Substitutions in a minibinder against an ABM domain-containing protein

Our target is an ABM domain-containing protein from Pseudomonadota: MKNEITCVFHLAVNDGQFPAFKELVSRVVEATSKEPGTLSYVYSICDDQKTAHIVERYRQQDVVSHVDITFAPFAEAFLSLVTITGLTVYGEPDDEIRARLNPFGAVYMKPFDGFTR

We start from this 92-residue minibinder: NEEEEDEEEEEERNRRQTREIVRLVIEIAPEVRKFLKGPSNPPERKRLIRKILEVADEVMELANNVADPNIRAFLIILYFRLLRLLNEVKAQ

Folding the sequences together gives this model.
């Protein structure tokens, strides 16, 4: 059974911090790109440079290692530059994944139809 | 009322637990530093990994339960600081 987890983070970039955020994100993306279980990892920004989204897609068994190993070294700097204003999680994440994502206000959506390539 | 009193008691308990966790994290940092400076010590590595993981689990559990968003944000930071220490110990 294919167990993929998609996360959509909604971020508010702190005033004047987009240049610093962009620089940090380039390092986070580089580290994340080395994870074979991270299938997609994309940051997008609105024209005002204040509203950003992350769309992330993982194999389920690799979400925790992304959070705990890959992202952890960047987490404090990251959270000093943005506020997470929302998180929607698609899939059927297990209890360990939910424990990591619940503090960010995760809303869980179980897919019921569709496909992904 | 009793429902409000129960919530206040739970939040007070969460604040006490937060302070206890902070003390544990403060104690862990010098233990890790001493371990990293010393010669190879596989039993101590195993002990520190277990201790860090136990405290990290407590931190995350508390972050899932606290109502105060400022305390929750602080606990999230503490969680990631513990994981940085864990990765350093594992890499030794």
């Amino acid at each position: 059974m294919k167990n993929e987890i998609t996360c959509v983070f909604h971020l508010a970039v702190n005033d004047g911090q987009f240049p610093a955020f962009k620089e940090l994100v380039s390092r986070v993306v580089e580290a994340t790109s080395k994870e074979p279980g991270t299938l997609s990892y994309v940051y997008s920004i609105c024209d005002d440079q204040k509203t950003a989204h992350i769309v992330e897609r993982y194999r389920q068994q690799d979400v925790v290692s992304h959070v705990d190993i890959t992202f952890a070294p960047f987490a404090e700097a990251f959270l000093s530059l943005v506020t997470i204003t929302g998180l929607t999680v698609y899939g059927e994440p297990d209890d360990e994944i939910r424990a990591r994502l619940n503090p960010f206000g995760a809303v869980y959506m179980k897919p019921f139809d569709g496909f992904t390539r | 009322n009793e429902e409000e009193e129960d919530e206040e008691e739970e939040e007070e308990r969460n604040r006490r637990q937060t302070r206890e966790i902070v003390r544990l994290v403060i104690e862990i940092a010098p233990e890790v530093r001493k371990f990293l400076k010393g010669p190879s010590n596989p039993p101590e590595r195993k002990r520190l990994i277990r201790k860090i993981l136990e405290v990290a689990d407590e931190v995350m559990e508390l972050a899932n339960n606290v109502a105060d968003p400022n305390i929750r944000a602080f606990l999230i930071i503490l969680y990631f600081r513990l994981l940085r220490l864990l990765n350093e110990v594992k890499a030794q």

Nothing here comes from measurement; every structure and every effect on binding is a prediction.

Step 1. We begin on the binder's second helix, with alanine in place of Asn64. The asparagine hydrogen-bonds to the target's Asn102 and Ala99 backbone, and rests against Pro103. On this substitution, predicted binding improves, and the variant becomes the parent, the design we build on. Alanine sits against Asn102 and Pro103 without either hydrogen bond, while binder Arg72 and Leu83 ease away from target Pro103 and Ala72, respectively. Perhaps those bonds do not repay the cost of stripping water from the amide.

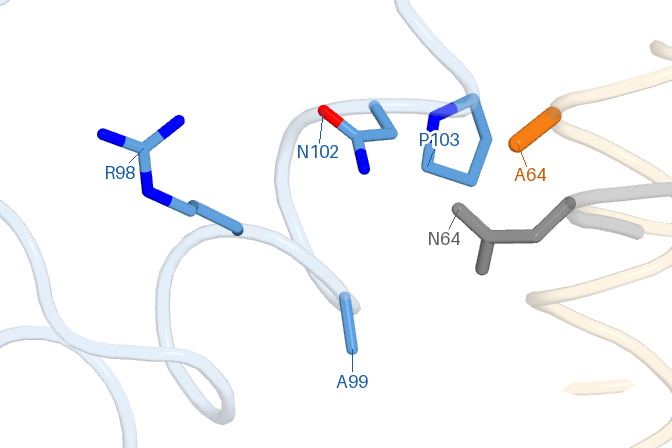
Alanine (orange) in place of Asn64 (gray), with target Arg98, Ala99, Asn102 and Pro103 (blue). Each close-up shows one of several predicted models, with close polar atoms joined by dashes; only those that persist from model to model count as bonds in the text.

Step 2. On the binder's third helix we try asparagine in place of Arg84, which has no lasting target contact in the parent. The variant is predicted to outperform the parent, so we keep it. Asn84 lies against target Ala72 and hydrogen-bonds to its backbone, and binder Asn87 gains a hydrogen bond to the backbone of target Asp68. The shorter side chain may let the helix settle closer.

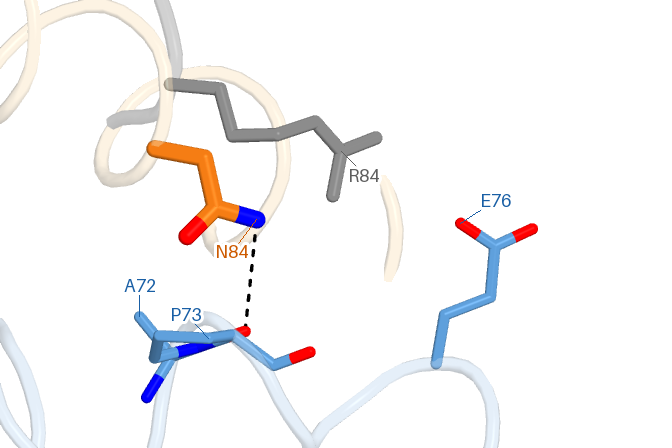
Asparagine in place of Arg84, with target Ala72, Pro73 and Glu76.

Step 3. Next comes lysine in place of binder Arg72, which only grazes target Pro103. Predicted binding is probably indistinguishable from the parent's, and arginine stays. Lysine grazes the same proline, so neither seems to contribute much.

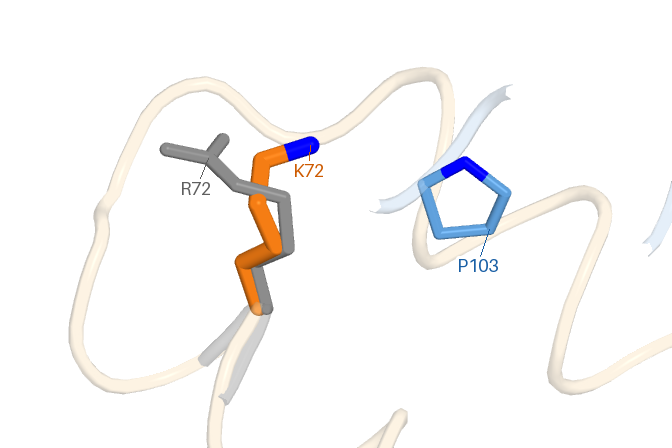
Lysine in place of Arg72, with target Pro103.

Step 4. On the binder's first helix, we put lysine in place of Arg33, which has no stable partner on the target. According to the prediction, this makes the binder no better or worse at holding on, and the parent stands. Lysine finds no partner either.

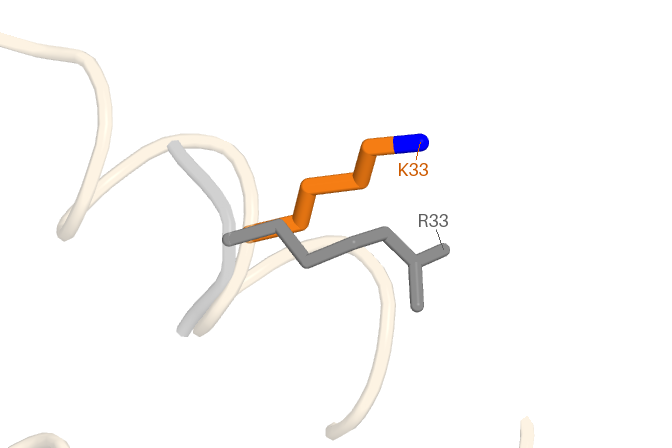
Lysine in place of Arg33, with no target residue near enough to draw.

Step 5. Now take two binder substitutions together, arginine in place of Phe80 and alanine in place of Leu83. The phenylalanine nestles among target Val67, Phe71, Ala72 and Ala75, and the leucine leans on Asp68. The pair greatly weakens predicted binding, and we discard it. The variant cannot be placed reliably on the target, so its contacts are unknown. A charge in that hydrophobic patch is a plausible cause, though we cannot separate it from the shortening at position 83.

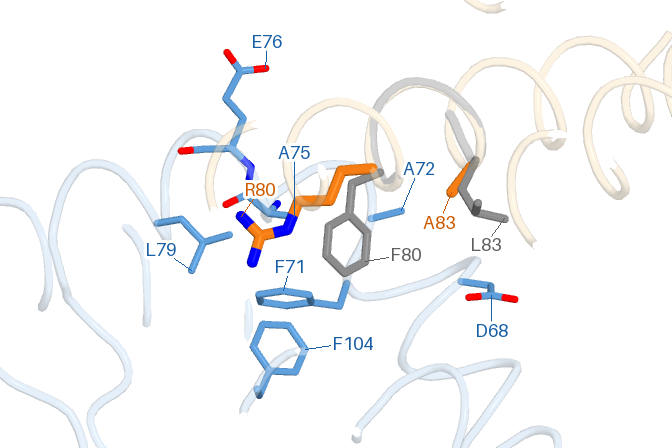
Arginine in place of Phe80 and alanine in place of Leu83, overlaid on the parent's pose, with target residues including Asp68, Phe71, Ala72 and Ala75.

Step 6. Consider glutamate in place of Tyr79 and tyrosine in place of Asn84. The binder's Tyr79 hydrogen-bonds to target Asp68 and Arg100, and its Asn84 to the backbone of target Ala72. On this pair, predicted binding suffers badly, and the parent stays. No trustworthy bound arrangement emerges. Glutamate may be repelled by Asp68, and tyrosine may be too bulky beside Ala72; either or both could be responsible.

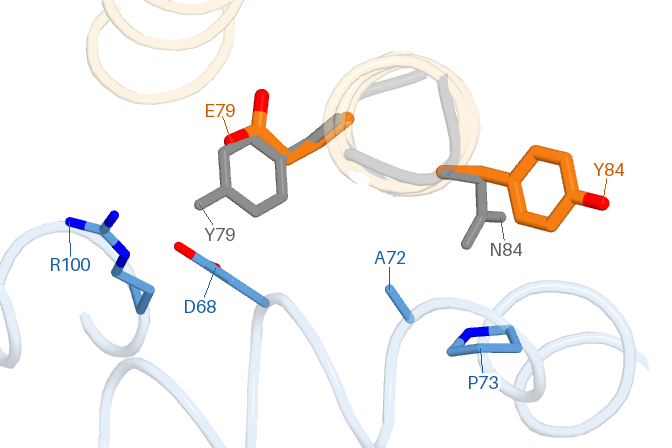
Glutamate in place of Tyr79 and tyrosine in place of Asn84, overlaid on the parent's pose, with target Asp68, Ala72, Pro73 and Arg100.

Step 7. Here we try leucine in place of Phe80 and glutamine in place of Arg81. The binder's phenylalanine covers the patch around target Phe71, and its arginine forms a salt bridge with target Glu76. The variant is predicted to underperform the parent by a wide margin, and we drop it. Its position on the target is uncertain. Leucine may cover too little of the patch, and neutral glutamine cannot form a salt bridge, but we cannot apportion the loss.

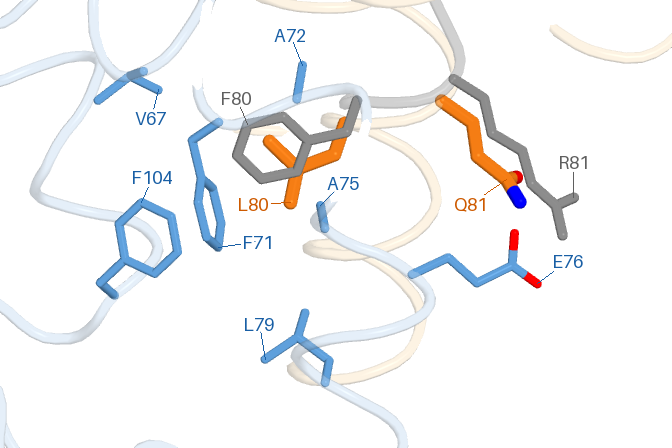
Leucine in place of Phe80 and glutamine in place of Arg81, with target residues including Val67, Phe71, Ala75 and Glu76.

Step 8. We turn to asparagine in place of binder Leu83, which rests on target Asp68. In the prediction, it is probably no tighter or looser than the parent, so leucine remains. Asparagine rests on Asp68 too, and binder Tyr79 now presses against that aspartate. This spot apparently accepts polar as well as nonpolar side chains.

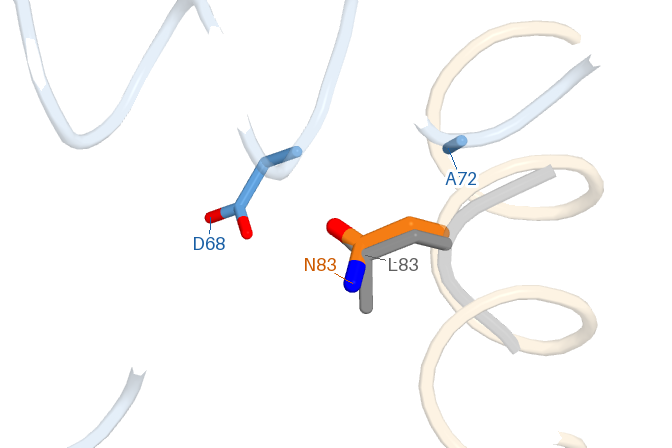
Asparagine in place of Leu83, with target Asp68 and Ala72.

Step 9. Now the binder gets arginine in place of Leu53 and methionine in place of Leu83. The first leucine has no persistent target contact, and the second touches Asp68. According to the prediction, the pair makes the binder better at holding the target, and both carry forward. Arg53 forms a salt bridge with target Asp68, though close to the like charge of Arg100, and Met83 lies against Asp68. Binder Tyr79 adds packing against Asp68, and Phe80 reaches target Phe104. A snugger fit may explain the gain, but we cannot credit either substitution alone.

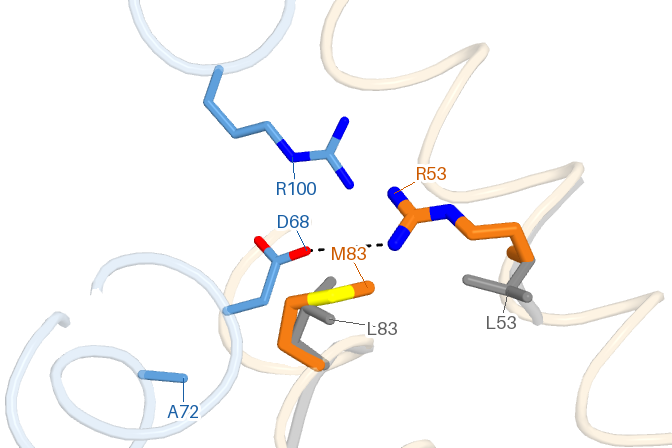
Arginine in place of Leu53 and methionine in place of Leu83, with target Asp68, Ala72 and Arg100.

Step 10. In this new parent we revisit lysine in place of binder Arg72, which still just brushes target Pro103. The substitution leaves predicted binding as it is, and we keep arginine. Lysine makes the same glancing contact, presumably too light to matter.

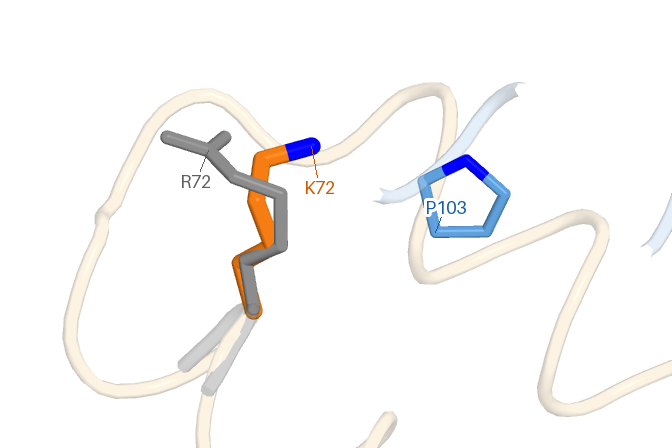
Lysine in place of Arg72, with target Pro103.

Step 11. Next are valine in place of Glu12, on the binder's first helix, and threonine in place of Val66, in one of its loops. Neither original residue consistently meets the target. On these substitutions, predicted binding is unaffected, and we adopt neither. The replacements also stay out of the interface, which is the likely reason.

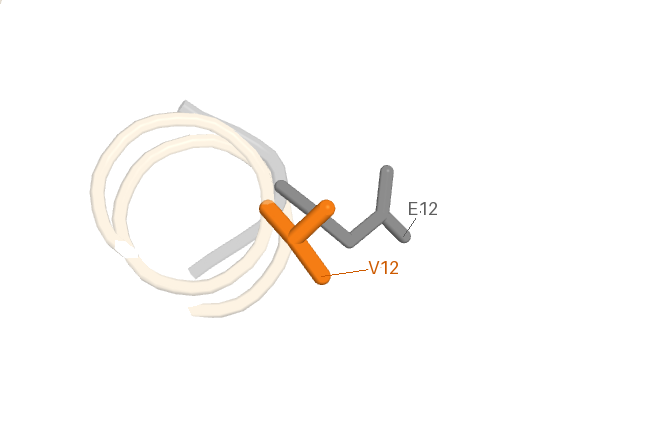
Valine in place of Glu12, with no target residue near enough to draw.

Step 12. We try lysine in place of binder Arg81, the salt-bridge partner of target Glu76. The variant is predicted to perform like the parent, which we retain. Lysine forms the same bridge, suggesting that either positive side chain serves.

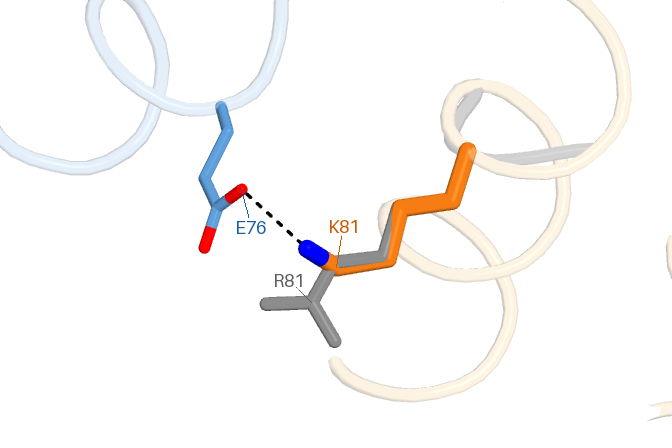
Lysine in place of Arg81, with target Glu76.

Step 13. Near the binder's amino terminus we put aspartate in place of Glu4, which makes no sustained target contact. Computed binding is probably indistinguishable from the parent's, so glutamate stays. Aspartate keeps the charge and likewise does not engage the target.

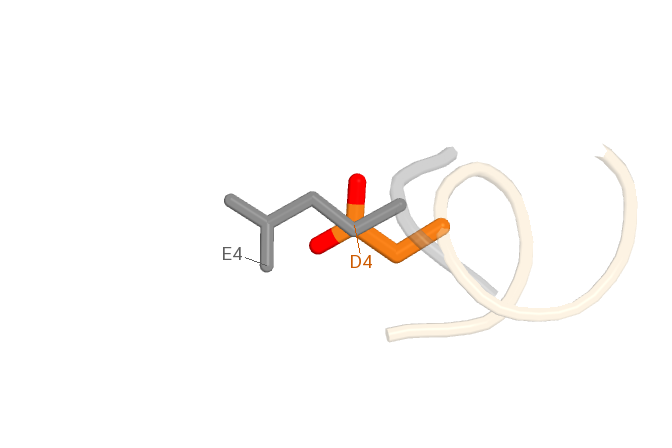
Aspartate in place of Glu4, with no target residue near enough to draw.

Step 14. Take leucine in place of Glu5 and lysine in place of Glu54, on the binder's first and second helices. Neither glutamate has a regular partner on the target. According to the prediction, the binder holds on no better or worse, and the parent stands. Neither new residue picks up a contact, and the shift in net charge seems to matter little.

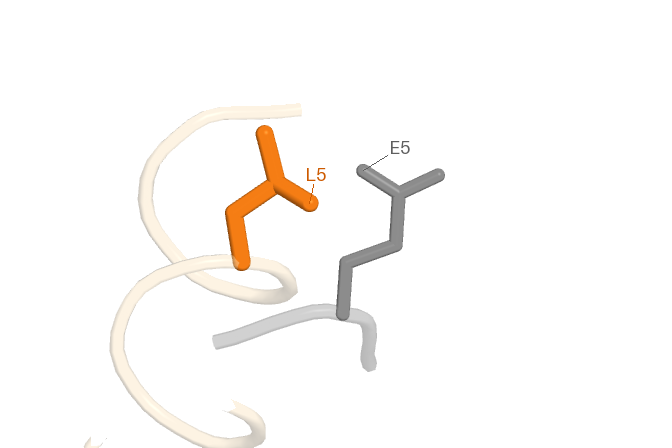
Leucine in place of Glu5, with no target residue near enough to draw.

Step 15. Back on the binder's third helix, we try valine in place of Ile77, which lies against target Glu76 and Leu79. This leaves modelled binding as it is, and we keep isoleucine. Valine, one carbon smaller, touches Glu76 but loses Leu79, so that contact appears dispensable.

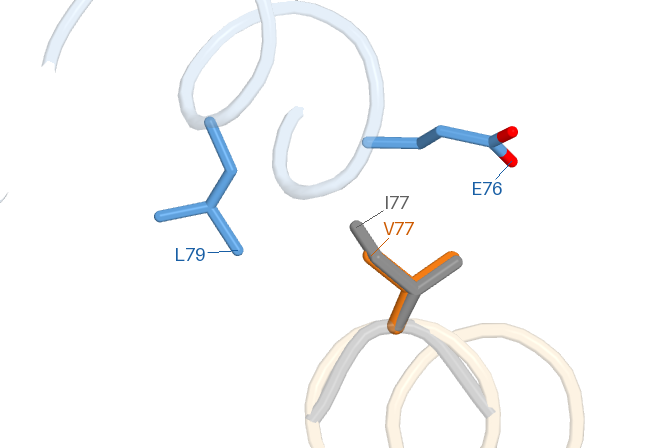
Valine in place of Ile77, with target Glu76 and Leu79.

Step 16. Now comes threonine in place of binder Met60, which stretches across target Arg100 and Pro103. On this substitution, predicted binding is unaffected, and methionine stays. Threonine only skims Ala99 and Pro103; the contacts do not explain why the lost packing costs nothing.

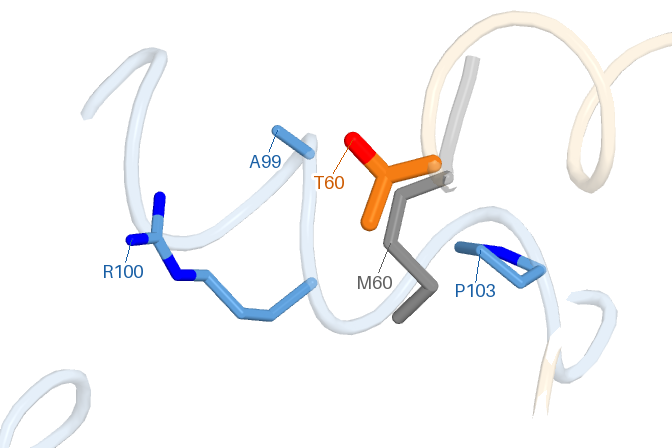
Threonine in place of Met60, with target Ala99, Arg100 and Pro103.

Step 17. We put isoleucine in place of binder Arg53, which pairs with target Asp68 and sits near Arg100. The variant is predicted to perform like the parent, and arginine remains. Isoleucine makes no lasting target contact. Perhaps the lost attraction and the relieved repulsion cancel. The gain in step 9 may therefore owe more to Met83, although we never test it alone.

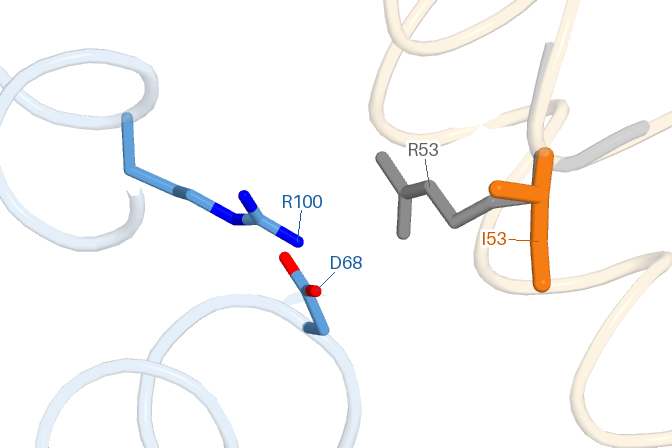
Isoleucine in place of Arg53, with target Asp68 and Arg100.

The best design overall comes from step 9 and carries Arg53, Ala64, Met83 and Asn84. It is predicted to bind far better than the starting design, with a confidently modelled interface.

Here is its sequence: NEEEEDEEEEEERNRRQTREIVRLVIEIAPEVRKFLKGPSNPPERKRLIRKIREVADEVMELAANVADPNIRAFLIILYFRLMNLLNEVKAQ

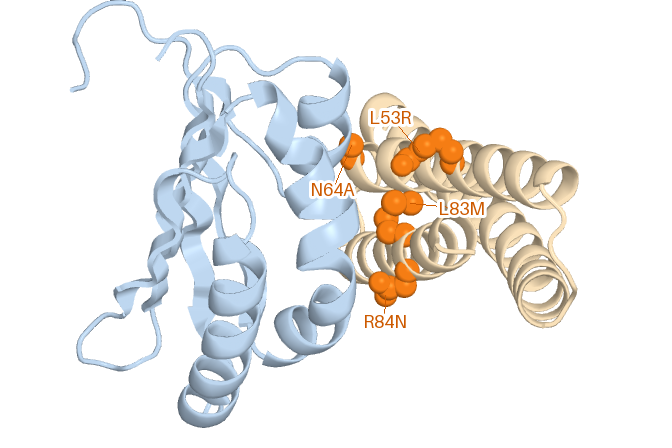
The final complex, with the target pale blue, the binder pale orange and the side chains that differ from the start as orange spheres.

So what does this target want? The predictions favor an interface centered on the binder's third helix. Phe80 lays an aromatic ring among target Val67, Phe71, Ala72, Ala75 and Phe104, and Tyr79 hydrogen-bonds to target Asp68 and Arg100. Arginine or lysine at binder position 81 meets target Glu76, while Asn84 and Asn87 offer short amides to the target's backbone.

Around target Pro103, the predictions favor a small alanine at binder position 64, alongside the nonpolar Ala63 and Ile76. Binder Met83 and Arg53 are favored as a pair, though the salt bridge seems optional, and positions 60 and 77 tolerate smaller side chains.

The predictions argue against disturbing the center. Every large loss replaces binder Phe80 or Tyr79, always with a second substitution, so the cautious course is to keep both rings and avoid a charge in the hydrophobic patch, an acid facing target Asp68, or a bulky ring at binder position 84.